The binder, an antibody Fv, covered a patch of strands and loops on a translation elongation factor-like protein from Candidatus Niyogibacteria. Aromatic rings and small nonpolar side chains lay there among charged residues.

Target sequence: MAKDKPLGKVSHYFDKAMVAVIKLDGGLKVGDEVKFVKGEEEFSQTIDSMQIEHESIKSAKKGQETAVKVNQPAREGTLVYKA

Starting heavy and light chains: VH: EVKLVESGEGLVKPGGSLKLSCAASGFTFDLYGMSWVRQTPEKRLDWVAYIKSDGSKKYYADTVKGRFTISRDNARNTLYLQMSSLKSEDTAMYYCTRGGQASWLYGLQVWGTGTTVTVSS VL: DIVMTQSQKFMSTSVGDRVSVTCKASQNVGLYLAWYQQKSGQSPKVVIYSADYRYSGVPDRFTGSGSGTDFTLTISNVQSEDLAEYFCHQLYNIRGTFGGGTKLEIK

Backbone model:
């Protein structure tokens, strides 16, 4: 039985903007479907946009933090998986 | 500990030049864009310049464009500001600053201790 | 550039009071607004980011509010250590501009 490894972890969540900042442990691209998990709460969504350094980007890699718009709350500590 | 320390203070005459340095420690320097912000004797804060994490793009306030050059050496964790054609209105405390990597929403969470530039005849 | 206006340059208050520092942007900056506290002889320190998030270690008597063009920093139960100058700062764009500052004096 293999363990799932998270793609990243939400380091901050801006609730009014519905923006999650994700610290990545693996690659992420616009168009990827991901699952956000915290405790027993989970939801999936497609990544429609990502930002680093005031610019929209199409891909991000391990070690980067990226800001993504989320469809549901993804509070600090939420784990992110590739779906 | 995240830390920024500026150096290169000086008293110069109008038209002179000066280079400031900022030593960074406690974080992965090449993942962050960096800024210079200055504070005038009247306590006004002015953004001066910004450089992207990889050095690929540089932005300047209109008041310093063409006279100042921001640069970085990621191997040495150091930010620079080369100042030329200095004017009296450039007299200020110069701060090295860092915001968040991903989001504009964080503000400037790290400030250095500042270094003083005085331009006087 | 986006002009940030702090209409009160000086404010005077007493320990235990409530004070509000205002900041107006010349155009809509959304939630991209930070507040800095600067005590005499020190570098500025962020106290509020994203209009209403307190930075780590900032007492809960500091409250940020507003969006768009009108922003307020409220300090309730003012303490003597709150003597400082307060600056707003927009980060809507990379050419982030600051308000002119408001110096809070404690009687």
């Amino acid at each position: 039985m293999a363990k799932d490894k998270p793609l990243g972890k939400v380091s901050h969540y801006f609730d009014k903007a519905m923006v999650a900042v994700i610290k990545l442990d693996g690659g992420l691209k616009v168009g990827d479907e991901v699952k956000f998990v915290k405790g027993e709460e989970e939801f999936s969504q497609t990544i429609d946009s990502m930002q680093i350094e005031h610019e929209s980007i199409k891909s991000a890699k391990k070690g980067q933090e990226t800001a993504v718009k989320v469809n549901q709350p993804a509070r600090e500590g939420t784990l992110v998986y590739k779906a | 500990e995240v830390k920024l320390v500026e150096s290169g203070e000086g008293l110069v005459k109008p038209g002179g030049s000066l280079k400031l340095s900022c030593a960074a420690s406690g974080f992965t320097f090449d993942l962050y864009g960096m800024s210079w912000v200055r504070q005038t004797p009247e306590k006004r804060l002015d953004w001066v310049a910004y450089i992207k994490s990889d050095g690929s793009k540089k932005y300047y306030a209109d008041t310093v464009k063409g006279r100042f050059t921001i640069s970085r050496d990621n191997a040495r964790n150091t930010l620079y500001l080369q100042m030329s054609s200095l004017k009296s209105e450039d007299t200020a405390m110069y701060y090295c600053t860092r915001g968040g990597q991903a989001s504009w929403l964080y503000g400037l969470q790290v400030w250095g201790t500042g270094t003083t530039v005085t331009v006087s005849s | 550039d986006i002009v940030m206006t702090q209409s009160q340059k000086f404010m005077s208050t007493s320990v235990g009071d409530r004070v509000s520092v205002t900041c107006k942007a010349s155009q809509n900056v959304g939630l991209y607004l930070a507040w800095y506290q600067q005590k005499s002889g020190q570098s500025p320190k962020v106290v509020i980011y994203s209009a209403d998030y307190r930075y780590s270690g900032v007492p809960d008597r500091f409250t940020g509010s507003g969006s768009g063009t009108d922003f307020t920093l409220t300090i309730s139960n003012v303490q003597s250590e709150d003597l400082a100058e307060y600056f707003c700062h927009q980060l809507y764009n990379i050419r982030g501009t600051f308000g002119g500052g408001t110096k809070l004096e404690i009687k």

Residues are numbered sequentially along each chain, and binder residues are marked heavy or light. The covered surface included target His12, Phe14, Lys16 and the polar stretch Glu53, His54 and Glu55. All structures and binding outcomes were computed, not measured.

## Round 1: heavy 53, light 50

Mutating heavy serine 53 to aspartate and light serine 50 to tryptophan sharply decreased predicted affinity. Heavy Ser53 had hydrogen-bonded to target Glu53, and light Ser50 had rested against target Phe14. The mutant could not be placed reliably. Charge repulsion at the first site or crowding at the second may have been responsible.

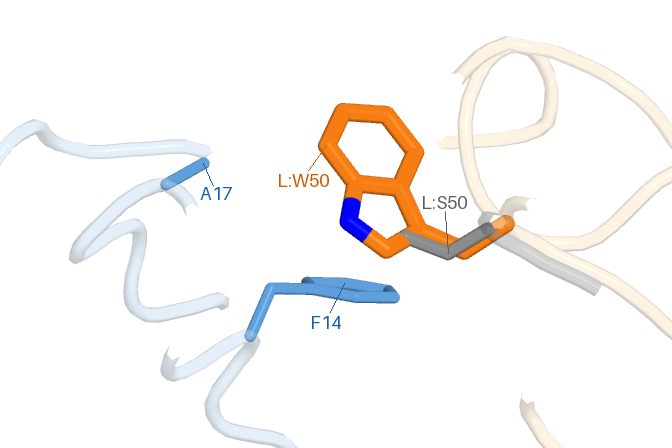
Light serine 50 to tryptophan near target Phe14 and Ala17, with the old side chain gray, the new one orange and target residues blue. Dashes in these pictures mark polar contacts in a single prediction; the discussion ignores those that don't recur across predictions.

## Round 2: heavy 31 and 105

After heavy leucine 31 to valine and heavy leucine 105 to glycine, modelled binding deteriorated greatly. Heavy Leu31 had only grazed target Glu53 and Gly63, whereas heavy Leu105 had lain against target Phe14. Losing that nonpolar contact was a plausible cause, but no dependable structure emerged.

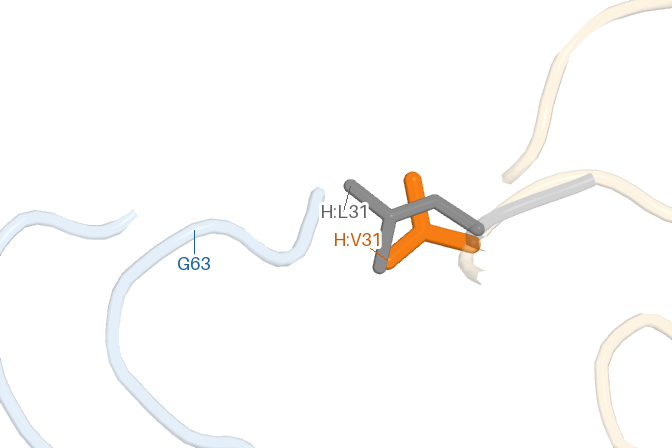
Heavy leucine 31 to valine near target Gly63.

## Round 3: heavy 52, light 49

With heavy lysine 52 to asparagine and light tyrosine 49 to methionine, predicted binding was far weaker. The lysine had formed a salt bridge with target Glu55. The tyrosine, a framework residue, had touched target His12 and Phe14 and hydrogen-bonded to His12. The replacements lacked the charge and hydroxyl for those bonds, though the mutant's position remained uncertain.

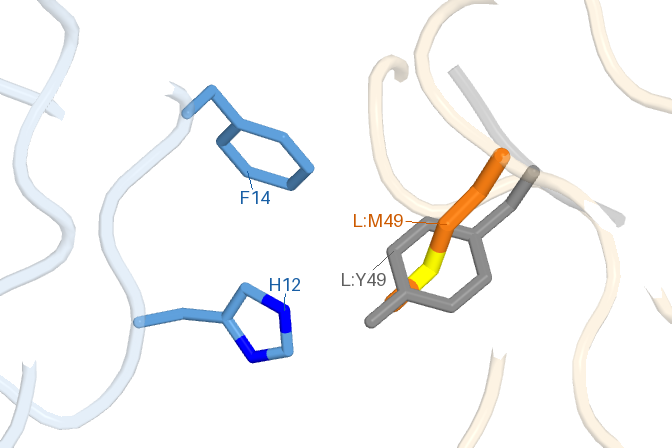
Light tyrosine 49 to methionine near target His12 and Phe14.

## Round 4: heavy 50, light 94

Modelling suggested that, upon heavy tyrosine 50 to leucine and light isoleucine 94 to tyrosine, the binder gained considerable affinity. Heavy Tyr50's hydrogen bond to target Glu53 disappeared, and neither new residue touched the target consistently. Heavy Lys52 gained a hydrogen bond to the Glu53 backbone, while heavy Gln101 lost contact with target Gln64. These shifts did not clearly explain the gain. Both mutations entered the parent sequence.

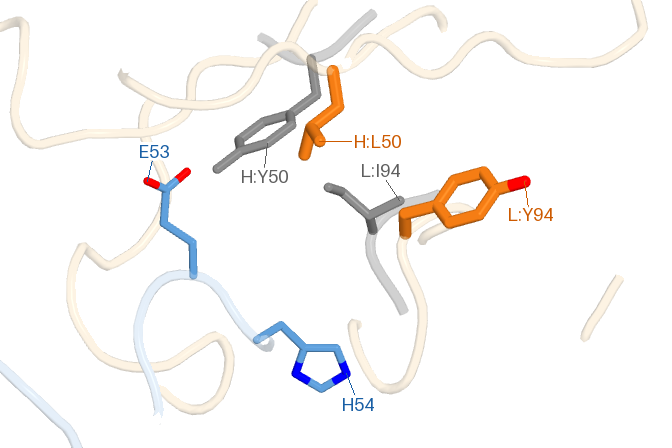
Heavy tyrosine 50 to leucine and light isoleucine 94 to tyrosine, with target Glu53 and His54.

## Round 5: light 53

For light tyrosine 53 to phenylalanine, the forecast was better binding. The ring stayed against target His12 and Phe14, but hydrogen bonds to target Asp15 and the Tyr13 backbone were lost. Those bonds may not have repaid the cost of stripping water from the hydroxyl. The parent sequence kept the phenylalanine.

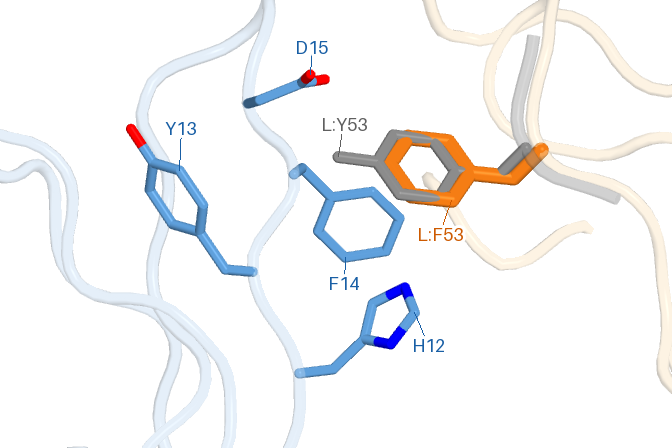
Light tyrosine 53 to phenylalanine beside target His12, Tyr13, Phe14 and Asp15.

## Round 6: heavy 104

Changing heavy tryptophan 104 to threonine decreased predicted affinity. The indole had covered target Glu53 and His54, while threonine reached only His54. Heavy Ala102 gained backbone hydrogen bonds to both, apparently too little to replace the broad ring.

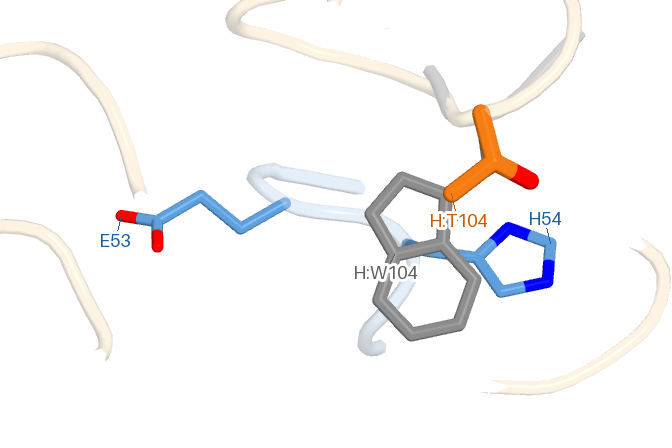
Heavy tryptophan 104 to threonine beside target Glu53 and His54.

## Round 7: heavy 52, light 29

With heavy lysine 52 to arginine and light valine 29 to isoleucine, expected affinity stayed put. Arginine preserved the salt bridge to target Glu55 and added a hydrogen bond to the target Ile52 backbone. Light residue 29 made no lasting target contact in either form, though light Asp52 gained packing against target Lys16. The parent sequence was unchanged.

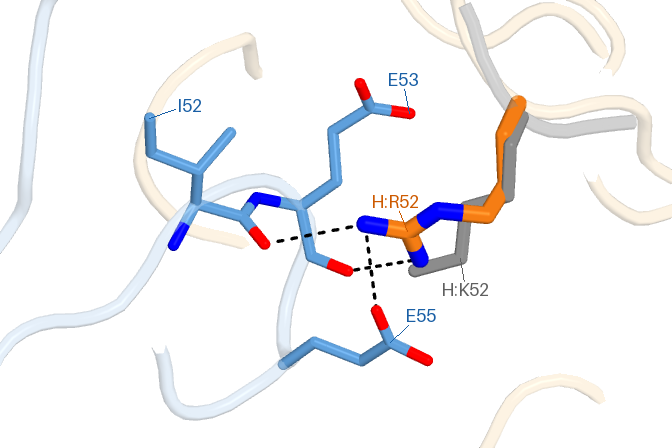
Heavy lysine 52 to arginine with target Ile52, Glu53 and Glu55.

## Round 8: heavy 59, light 32

After heavy tyrosine 59 to arginine and light tyrosine 32 to histidine, computed binding deteriorated. Light Tyr32 had leaned on target His54, which the smaller histidine only brushed. Heavy residue 59 lost its faint contact with target Glu55, and heavy Lys52 its bond to the target Glu53 backbone. Either mutation could have contributed.

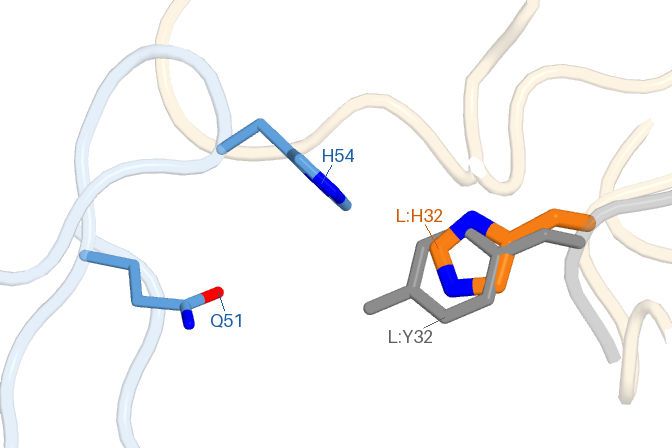
Light tyrosine 32 to histidine near target Gln51 and His54.

## Round 9: light 32 and 93

With light tyrosine 32 to asparagine and light asparagine 93 to serine, predicted binding was weaker. Both positions lost touch with target His54. Since light Asn93 had scarcely reached it, the missing ring seemed the likelier cause.

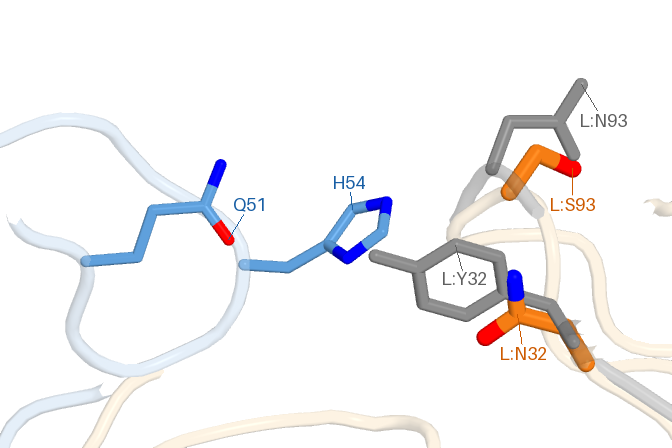
Light tyrosine 32 to asparagine and asparagine 93 to serine near target Gln51 and His54.

## Round 10: heavy 57, light 32

Upon heavy lysine 57 to arginine and light tyrosine 32 to asparagine, the modelled binder lost much of its affinity. Arginine kept the salt bridge to target Glu55 but not the lysine's packing against it, and contact between light residue 32 and target His54 vanished again. The steeper fall than in round 9 hinted that arginine carried its own cost.

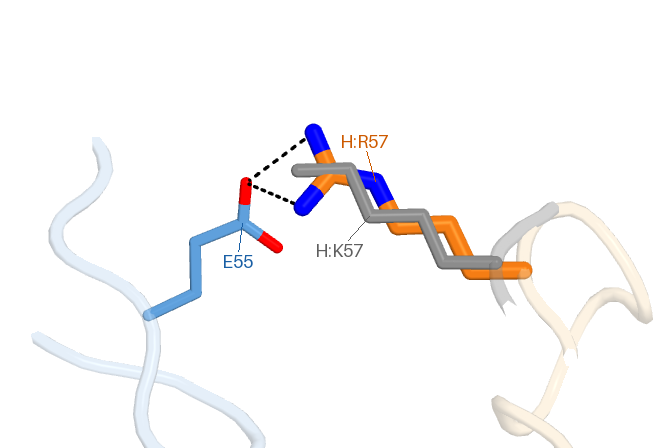
Heavy lysine 57 to arginine beside target Glu55.

## Round 11: heavy 52

For heavy lysine 52 to arginine alone, the prediction was little change. Both residues engaged target Glu55 and the Glu53 backbone, and arginine's extra bond to the target Ile52 backbone brought no evident benefit. The parent sequence retained lysine.

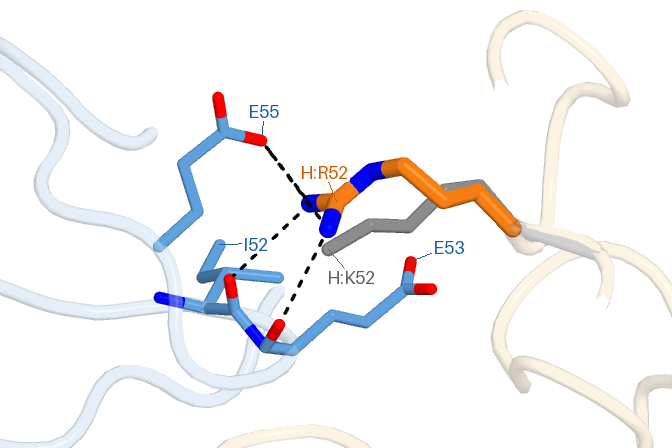
Heavy lysine 52 to arginine beside target Ile52, Glu53 and Glu55.

## Round 12: heavy 105

Changing heavy leucine 105 to serine greatly decreased predicted affinity. Serine still touched target Phe14, and heavy Ala102 gained a backbone hydrogen bond to target Glu53, but light Leu31 lost target Ala17. A small polar group probably covered Phe14 poorly, consistent with the glycine in round 2.

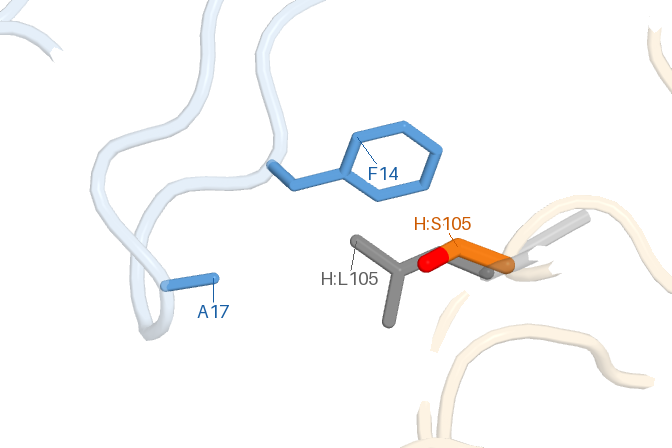
Heavy leucine 105 to serine near target Phe14 and Ala17.

## Round 13: heavy 52 and 103

With heavy lysine 52 to arginine and heavy serine 103 to threonine, expected affinity increased. Serine had merely skimmed target Ala67, whereas threonine fitted against both Ala67 and target Phe14. Arginine kept the lysine's contacts, and heavy Ala102 gained a backbone hydrogen bond to target Glu53. Because arginine alone had been neutral, threonine's added methyl group probably supplied the gain. Both mutations joined the parent sequence.

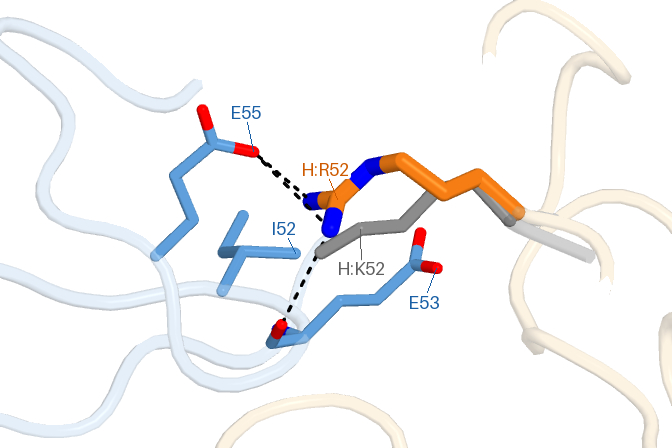
Heavy lysine 52 to arginine near target Ile52, Glu53 and Glu55.

## Round 14: light 31

After light leucine 31 to histidine, modelled binding deteriorated. Leucine had touched target Lys16 and Ala17, but histidine kept only Lys16. Although heavy Leu105 newly reached target Val19, the polar ring seemed a poorer match for alanine's methyl group.

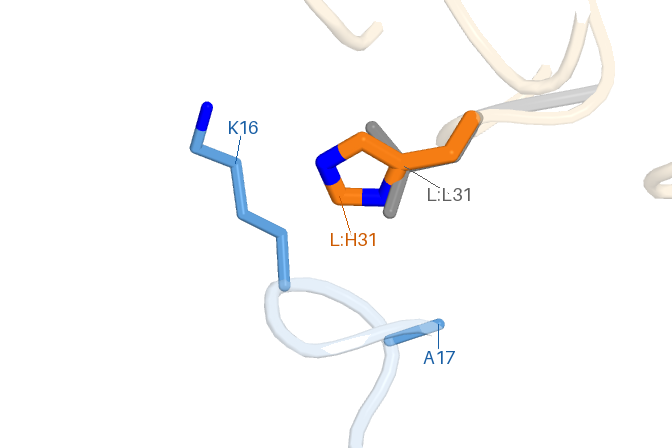
Light leucine 31 to histidine beside target Lys16 and Ala17.

## Round 15: heavy 33, light 49

With heavy glycine 33 to serine and light tyrosine 49 to tryptophan, predicted binding was much weaker. Tryptophan still lay against target His12 and Phe14 but lost the hydrogen bond to His12. Elsewhere, heavy Ser33 gained a hydrogen bond and heavy Arg52 a salt bridge to target Glu53, while heavy Ala102 bonded to the target His54 backbone. The lost hydroxyl or crowding at either site may have outweighed these additions.

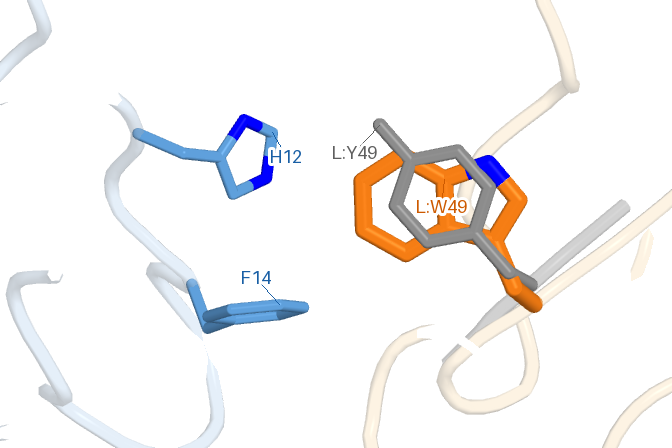
Light tyrosine 49 to tryptophan beside target His12 and Phe14.

## What the predictions favored

The best design came from round 13 and was predicted to bind far better than the start. It carried heavy Leu50, Arg52 and Thr103 with light Phe53 and Tyr94.

Final heavy and light chains: VH: EVKLVESGEGLVKPGGSLKLSCAASGFTFDLYGMSWVRQTPEKRLDWVALIRSDGSKKYYADTVKGRFTISRDNARNTLYLQMSSLKSEDTAMYYCTRGGQATWLYGLQVWGTGTTVTVSS VL: DIVMTQSQKFMSTSVGDRVSVTCKASQNVGLYLAWYQQKSGQSPKVVIYSADFRYSGVPDRFTGSGSGTDFTLTISNVQSEDLAEYFCHQLYNYRGTFGGGTKLEIK

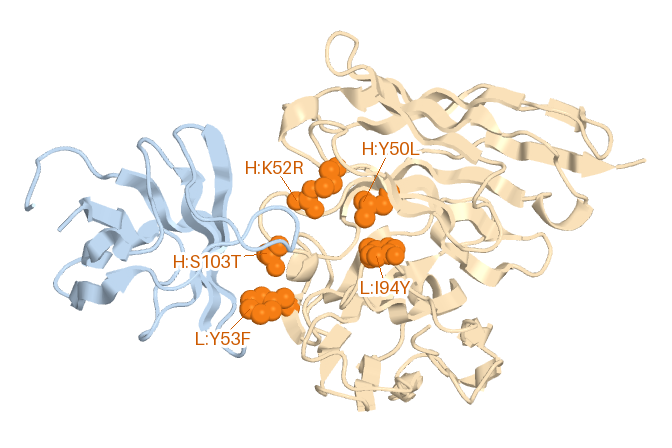
The final complex, with the target pale blue, the binder pale orange and side chains differing from the start as orange spheres.

Around target His12 and Phe14, the predictions favored nonpolar cover from heavy Thr103, Leu105 and Tyr106 and light Phe53, alongside hydrogen-bonding light Tyr49. Target Lys16 and Ala17 suited light Leu31, with light Asp52 pairing with the lysine. Heavy Gln101 and Ala102, never varied, lay along the target strand at Glu65.

On the polar stretch, the models favored large rings at heavy 104 and light 32 against target His54. Target Glu55 was met by positive charge, from lysine or arginine at heavy 52 and lysine at heavy 57. Target Glu53 took hydrogen bonds from heavy Ser53 and the heavy 101 and 102 backbone.

The predictions argued against shrinking those rings, making the contacting leucines polar or, less certainly, replacing either light Tyr49 or the serines at heavy 53 and light 50. Extra hydrogen bonds did not reliably make up for lost packing.